# Nanobody variants against an anti-sigma factor antagonist from Bacteroidota

Target sequence: MAFEQHISELSGFPCFSWSGNLLEKNQINETLLKAEHYAAEGKTKWMFNLTALQHLNSSGLNALIQLLTKARNAGGEAVLFGLNTRTREILTMTKLVSIFKVVDCAEDAVEFLNSN

Starting nanobody, numbered sequentially along the chain: QVQLQESGGGLVQAGGSLRLSCAASGTFDDFNTEGWYRQAPGKERELVASIFSYGFTFYADSVKGRFTISRDNAKNTVYLQMNSLKPEDTAVYYCAVQIIVLGGGKEFFHYWGQGTQVTVSS

Predicted complex (target, then binder):
């Protein structure tokens, strides 16, 4: 599956929806550019919808960590939702669940970002 | 193939300190996690500390505040500074890297060093 991204806003928060396979760091170059533009507008709380993301590897995980770092360096947050069983297993086994905020659905992500 | 070599283990009295080193060599594909595990006699191997891309870290509750993981990228070496050591810290300590490779579902791999013994006496 080819990697694709869609950018939207939910309740005023940028939402990056990814589909396919995230296997190379350069696949998120457009996401990085858009995230930088949002940060420049003062929008630093970001949602990542992984509902259609099928697979990722270590390069994909490093790309997610890069985006988390950008959000927090700008004083904001990143929230992930829609993880499939495989992706949730990966985050649990690597202990990245201790670093990322992971919720089940978009509504929970909005609730978290409104409270933080 | 990744090769990992630990050093810095030994015998130390309770309250003392040790610094473990893990030098990595060889070529390897992308990985995102380097860490230290330990295995006490009769127990399962457990994660002690991890270091991730961009410097994020994880510590097991039993070592928080006493152990510090760090990386020297120029030397391709990961360190574990162990302070305020307790007899319960006695174990073989292993350096590991964790790799996730796409290709059919079972691509979680740990590459392990050979281990270094840490013994903390009362």
């Amino acid at each position: 599956m080819a990697f694709e991204q869609h950018i939207s806003e939910l309740s005023g928060f940028p939402c990056f929806s990814w589909s396919g396979n995230l296997l190379e760091k350069n696949q998120i170059n457009e996401t990085l550019l858009k995230a930088e533009h949002y940060a420049a507008e003062g929008k630093t709380k970001w949602m990542f919808n992984l509902t259609a993301l099928q697979h990722l590897n270590s390069s994909g995980l490093n790309a997610l960590i890069q985006l988390l770092t950008k959000a927090r360096n700008a004083g904001g947050e990143a929230v992930l939702f829609g993880l499939n069983t495989r992706t949730r297993e990966i985050l649990t086994m690597t202990k990245l669940v201790s670093i990322f905020k992971v919720v089940d659905c978009a509504e929970d992500a909005v609730e978290f970002l409104n409270s933080n | 193939q990744v090769q990992l070599q630990e050093s810095g283990g030994g015998l130390v009295q309770a309250g003392g300190s040790l610094r473990l080193s893990c030098a990595a060599s060889g070529t390897f594909d992308d990985f995102n996690t380097e860490g230290w595990y330990r295995q006490a006699p009769g127990k399962e191997r457990e994660l002690v500390a991890s270091i991730f891309s961009y410097g994020f870290t994880f510590y097991a509750d039993s070592v928080k505040g006493r152990f510090t993981i760090s990386r020297d990228n120029a030397k391709n070496t990961v360190y574990l500074q162990m302070n305020s050591l307790k007899p319960e810290d006695t174990a073989v300590y292993y350096c590991a890297v964790q790799i996730i490779v796409l290709g059919g579902g079972k691509e979680f791999f740990h590459y392990w060093g050979q281990g270094t013994q840490v013994t903390v006496s009362s």

All structures and binding effects here are model predictions, and experiments might show otherwise.

## 1. Y54S

Tyr54, in the binder's CDR2, lies against the target's helical residues Ile65 and Gln66. Per the model, Y54S probably lowers affinity relative to the starting design, which remains the template (the best design so far). The variant has no reliable pose. Serine may be too short to cover this helix surface.

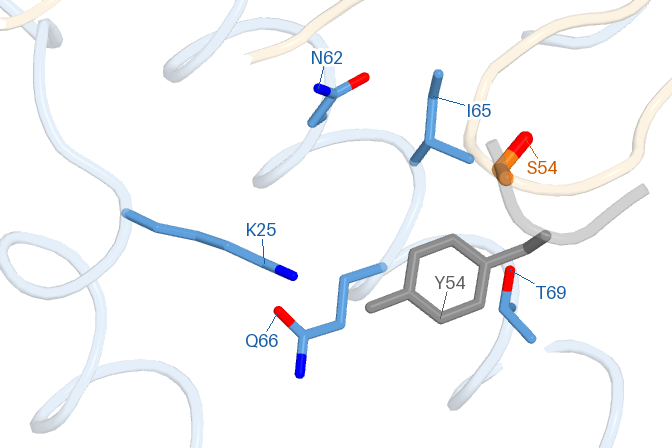
Y54S overlaid on the template's pose, with the old side chain gray, the new one orange and target residues, including Ile65 and Gln66, blue. Throughout, dashed lines are the polar contacts of just the one model drawn; the text follows the consensus of the predictions, so the two can differ.

## 2. F52L

The binder's Phe52, also in CDR2, contacts Thr94, Lys95, Leu96 and Ile99 of the target. Predicted binding strength for F52L seems lower than for the template. No dependable binding mode emerges. Leucine is still hydrophobic, so this largely nonpolar patch may need the breadth of a flat ring.

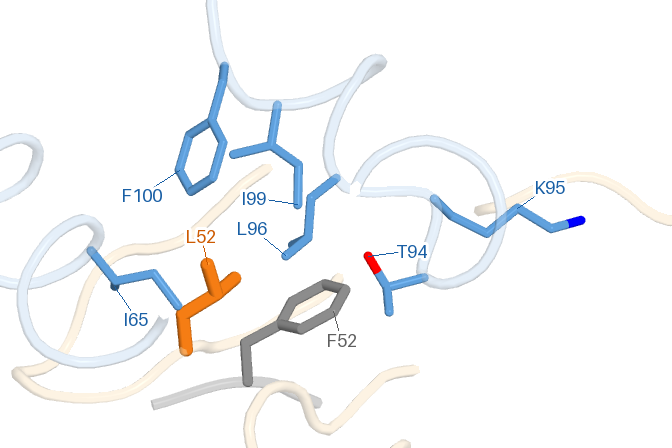
F52L beside target residues Thr94, Lys95, Leu96 and Ile99.

## 3. F31L

Phe31, in the binder's CDR1, forms a backbone hydrogen bond with the target's Asn62. In comparison to the template, the binder carrying F31L shows a predicted loss of affinity. Its placement is uncertain. Leucine offers the same backbone groups, so that bond does not explain the loss; the ring might help shape CDR1.

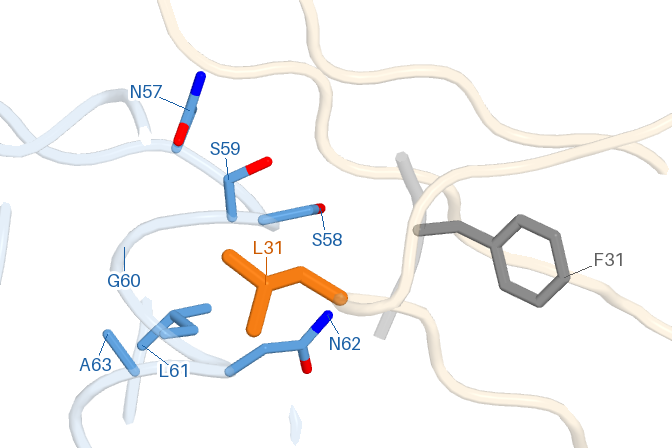
F31L superposed on the template's pose near target residues Ser58, Ser59 and Asn62.

## 4. T33A

The binder's Thr33, in CDR1, only grazes the target's Thr94. For the T33A variant, predicted binding improves greatly, and it becomes the template. Ala33 makes no persistent contact with the target, leaving the gain unexplained by its own interactions. A smaller side chain may let neighbouring residues settle more favorably.

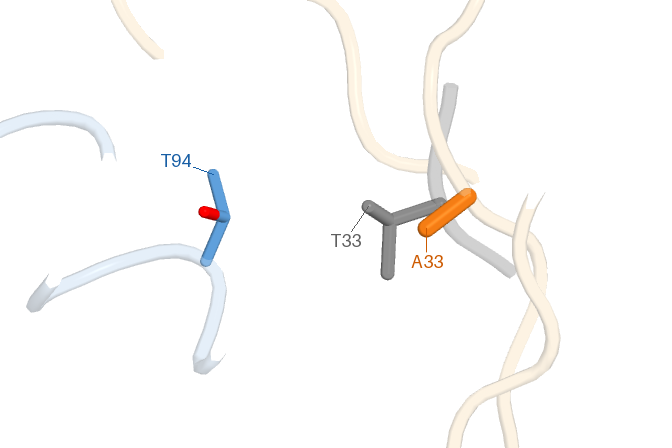
T33A and the target's Thr94.

## 5. Y54E/F108Q

In the new template, Tyr54 rests on the target's Ile65, Gln66 and Thr69 and hydrogen-bonds to Gln66, while Phe108 in CDR3 meets the target's Thr94. Per the model, Y54E/F108Q probably lowers affinity sharply. The complex cannot be placed with confidence. Exchanging two rings for a charged and a polar side chain may sacrifice too much nonpolar contact, although their separate effects are unknown.

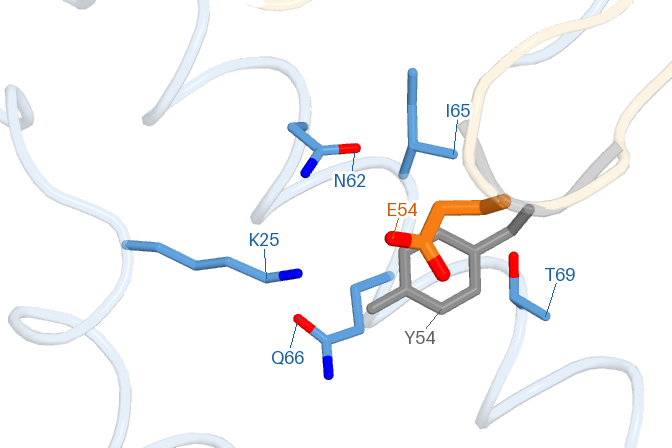
Y54E beside target residues Ile65, Gln66 and Thr69.

## 6. F56W/F58R

In CDR2, the binder's Phe56 covers target residues Ile65, Leu68, Thr69 and Ile99, and its Phe58 leans on the target's Lys95. Computed binding strength for F56W/F58R seems far lower than for the template. There is no trustworthy pose. Tryptophan could crowd the hydrophobic patch and arginine could repel the lysine, but the pairing does not show which matters.

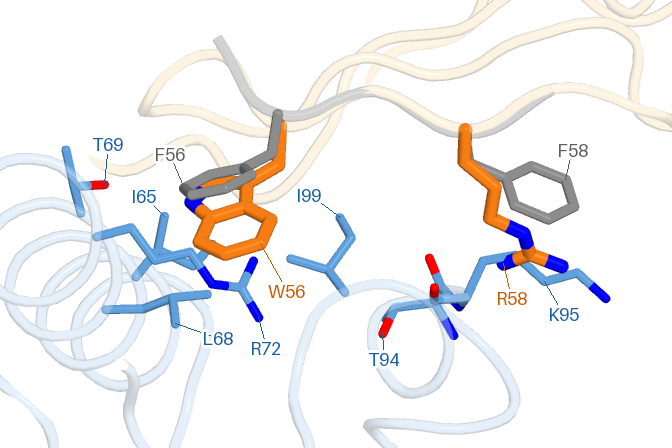
F56W/F58R overlaid on the template's pose near target residues Ile65, Leu68, Lys95 and Ile99.

## 7. F52Y/L102V

The binder's Phe52 now sits against the target's Thr94, Leu96 and Ile99, and Leu102 in CDR3 touches the target's loop residues Leu23 and His55. In comparison to the template, the binder carrying F52Y/L102V shows a predicted gain in affinity, and both replacements are carried forward.

Tyr52 retains the ring's contacts and adds a hydrogen bond to the backbone of target Thr94. Val102 keeps both loop contacts and also meets target Asn57. A hydroxyl that satisfies a backbone group could help, as could a more compact fit against the loops, but neither replacement is tested alone.

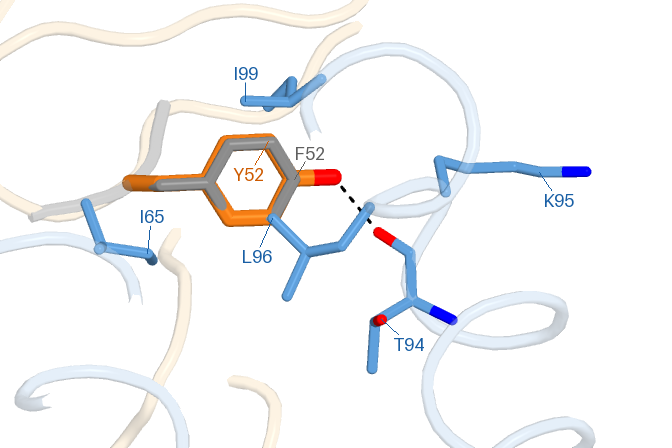
F52Y among target residues Thr94, Leu96 and Ile99.

## 8. I100F

Ile100, in the binder's CDR3, nestles against the target's Asn57 and Ile90 and makes backbone hydrogen bonds with its Ser58, one of them backbone to backbone. For the I100F variant, predicted binding deteriorates markedly, so the template stands. Phe100 preserves these interactions and even reaches target Leu56, so the contacts do not account for the loss. The site may fit a branched aliphatic side chain better than a rigid ring.

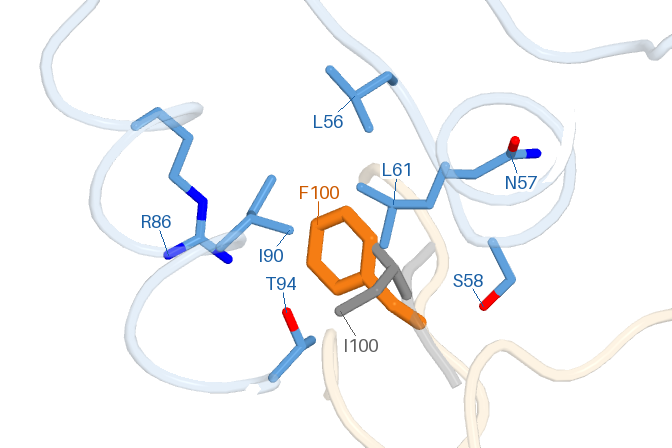
I100F with target residues Leu56, Asn57, Ser58 and Ile90.

## 9. Y54Q

The binder's Tyr54 spans the target's Ile65, Gln66 and Thr69, with a hydrogen bond to Gln66. Per the model, Y54Q probably leaves affinity about the same, and the template keeps tyrosine. Gln54 still touches Ile65 and Thr69 but loses Gln66, and the bond from binder Ser53 to target Asn62 disappears. Given the serine result, a side chain long enough to reach the helix seems more important than a ring.

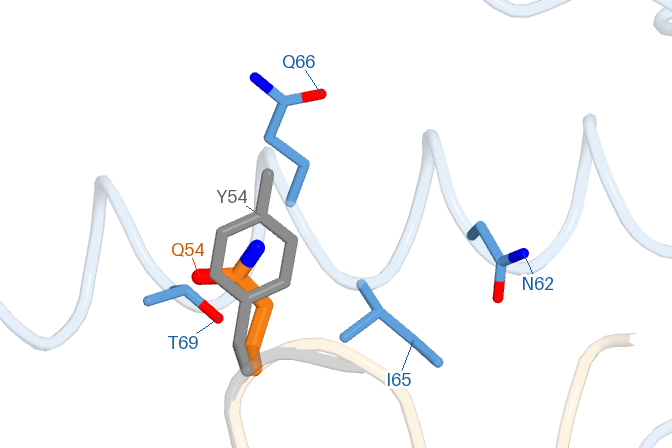
Y54Q next to target residues Asn62, Ile65, Gln66 and Thr69.

## 10. Y52V

The binder's Tyr52 hydrogen-bonds to the backbone of target Thr94 and lies across Thr94, Leu96 and Ile99. Predicted binding strength for Y52V seems much lower than for the template. Val52 only brushes Leu96. The binder's Phe58 picks up target Ile99, while its Phe56 loses target Leu68. Valine lacks both ring and hydroxyl and probably leaves the patch underfilled.

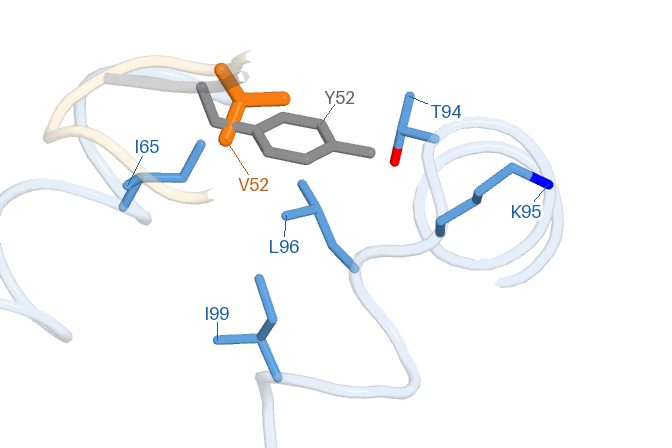
Y52V facing target residues Thr94, Leu96 and Ile99.

## 11. Q98S/I100N

In CDR3, the binder's Gln98 makes only glancing contact with the target's Ser58 and Thr94, whereas Ile100 meets Asn57 and Ile90 and bonds to Ser58 through its backbone. In comparison to the template, the binder carrying Q98S/I100N shows a large predicted loss of affinity.

The binder shifts on the target. Ser98 skims Ser58, and Asn100 instead touches target Lys25 and hydrogen-bonds to Ser59. New hydrogen bonds link binder Asn32 to target Ser59 and the backbone of binder Gly103 to target Glu24, and binder Tyr52 reaches target Ile65. However, the binder's Asp30, Phe31 and Asn32 lose their respective contacts with the target's Ser59, Asn62 and Leu61. Removing a hydrophobic anchor could explain the shift, though Q98S may contribute.

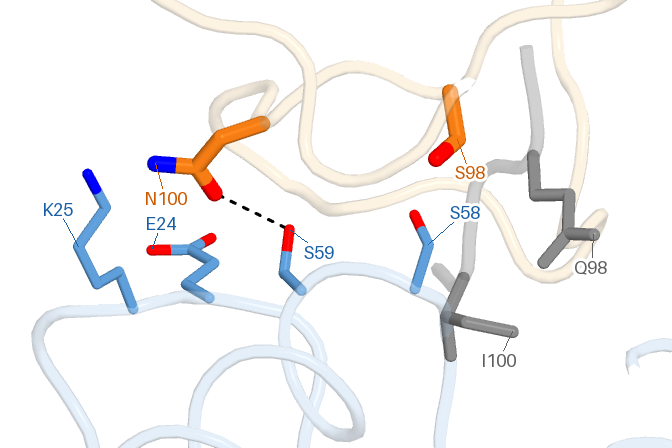
Q98S/I100N with the earlier binder overlaid on the new pose, near target residues Glu24, Lys25, Ser58 and Ser59.

## 12. Y52M

This replacement removes the binder's Tyr52, which covers target Thr94, Leu96 and Ile99 and bonds to the Thr94 backbone. For the Y52M variant, predicted binding deteriorates severely. The model settles on no convincing pose. Together with leucine and valine, methionine suggests that hydrophobicity is insufficient here without an aromatic ring.

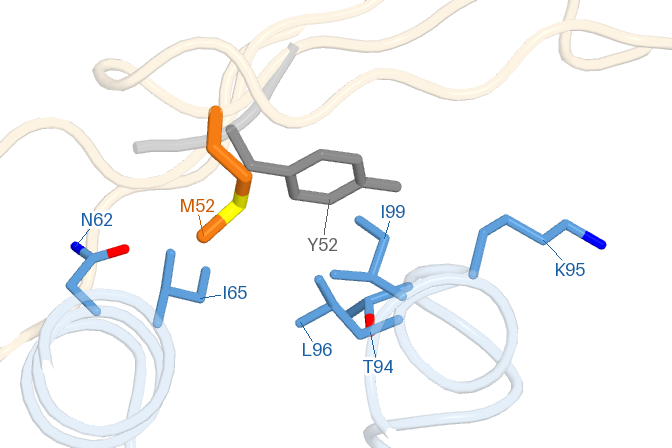
Y52M superposed on the template's pose near target residues Thr94, Leu96 and Ile99.

## 13. F58L

The binder's Phe58 rests against Lys95, in a target loop. Per the model, F58L probably lowers affinity, and the template is retained. Leu58 keeps Lys95 and adds target Ile99. Elsewhere, binder Asp30 gains a backbone hydrogen bond to target Ser58, and binder Ser53 presses against target Asn62. These additions do not explain a loss; a flat ring may simply suit the lysine's chain and charge better.

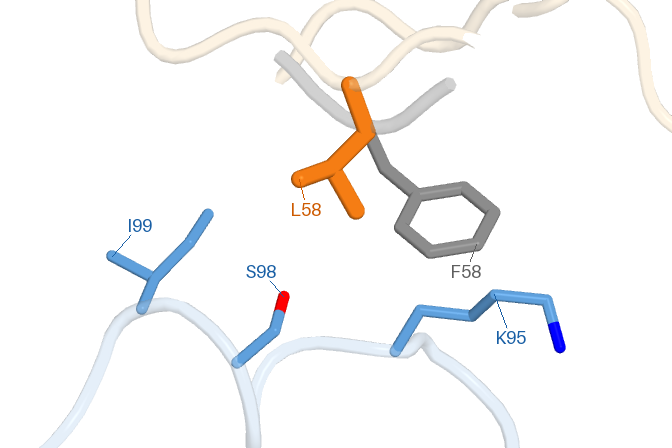
F58L beside target residues Lys95, Ser98 and Ile99.

## 14. S53Q/Y54S

In CDR2, the binder's Ser53 hydrogen-bonds to the target's Asn62, while Tyr54 lies along Ile65, Gln66 and Thr69 and bonds to Gln66. Modelled binding strength for S53Q/Y54S seems far lower than for the template. Its orientation on the target is unresolved. Y54S alone is unfavorable in the starting design and may again leave the helix uncovered. Glutamine could also crowd Asn62, but its effect is not isolated.

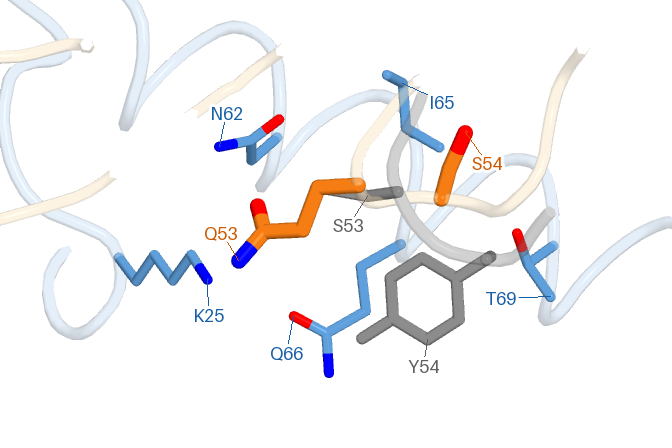
S53Q/Y54S overlaid on the template's pose near target residues Asn62, Ile65, Gln66 and Thr69.

## 15. D30Y

Asp30, in the binder's CDR1, hydrogen-bonds to the target's Ser59. In comparison to the template, the binder carrying D30Y shows a steep predicted loss of affinity. No reliable complex is obtained. A short carboxylate is a good partner for a serine hydroxyl, and a bulky tyrosine probably cannot reproduce that geometry.

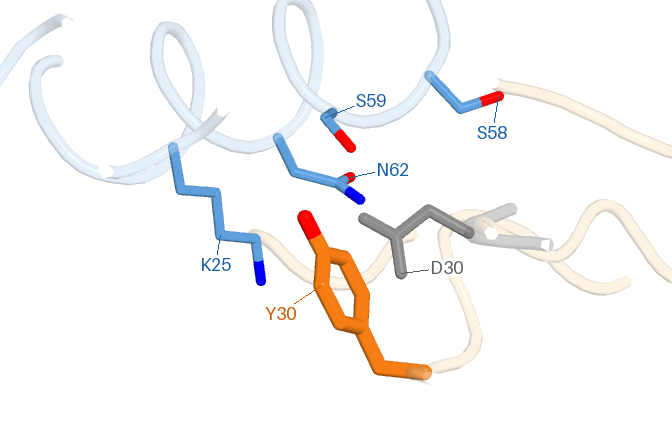
D30Y superposed on the template's pose near target residues Ser58, Ser59 and Asn62.

## 16. N32L

The binder's Asn32, in CDR1, touches the target's Ser58 and Leu61 and hydrogen-bonds to Ser58. For the N32L variant, predicted binding improves, and the replacement is kept. Leu32 gives up Ser58 and contacts target Leu61, Thr94 and Leu96, while binder Ile100 also gains Leu61 and Thr94. Leucine appears to complete a nonpolar cluster that is worth more than the lost hydrogen bond.

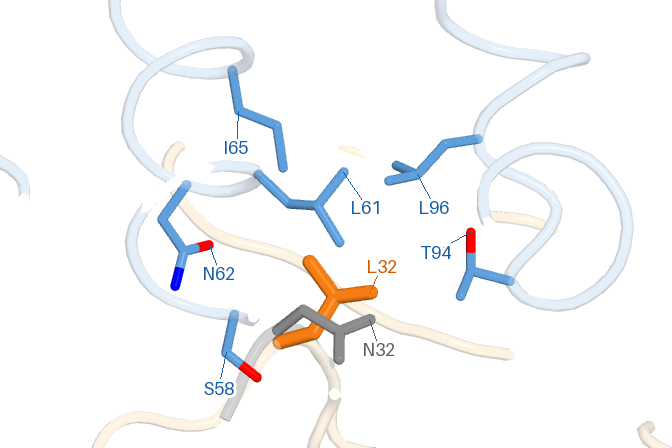
N32L among target residues Ser58, Leu61, Thr94 and Leu96.

## The final design and the target's preferences

The best design overall carries N32L/T33A/F52Y/L102V. Its interface is modelled with confidence, and its predicted binding is far stronger than that of the starting nanobody.

Final sequence: QVQLQESGGGLVQAGGSLRLSCAASGTFDDFLAEGWYRQAPGKERELVASIYSYGFTFYADSVKGRFTISRDNAKNTVYLQMNSLKPEDTAVYYCAVQIIVVGGGKEFFHYWGQGTQVTVSS

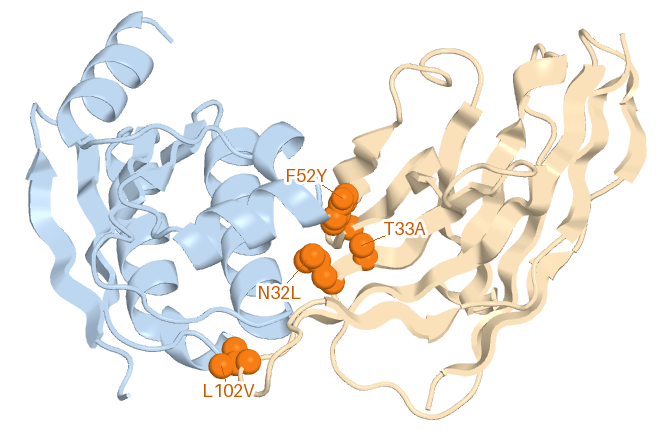
The final complex, with the target pale blue, the binder pale orange and side chains that differ from the start as orange spheres.

The predictions favor well-fitted hydrophobic coverage of the target's Leu61, Ile65, Leu68, Ile90, Thr94, Leu96 and Ile99. On the binder, this means leucine at 32, an aromatic ring at 52 and isoleucine at 100, with small alanine at 33. Tyrosine at 52 adds a bond to the target backbone, although its predicted benefit is shared with valine at 102. The binder's phenylalanines at 31 and 58 outperform leucine, while those at 56 and 108 are tested only in pairs and are best retained. Position 54 appears to need reach, accepting tyrosine or glutamine.

Around this core, the favored design keeps hydrogen bonds from the binder's Asp30, Phe31 backbone, Ser53 and Ile100 backbone to the target's Ser59, Asn62, Asn62 and Ser58, respectively. It also has a salt bridge from binder Glu107 to target Arg86 and a contact from framework Leu47 to target Lys95, both untested by replacement.

The predictions argue against nonaromatic side chains at binder position 52, serine at 54, and bulky rings at 30 or 100. They also disfavor the tested pairs that put charged or polar residues in place of hydrophobic contacts. Additional contacts alone are a poor guide, since I100F and F58L both gain some and are still predicted to bind more weakly.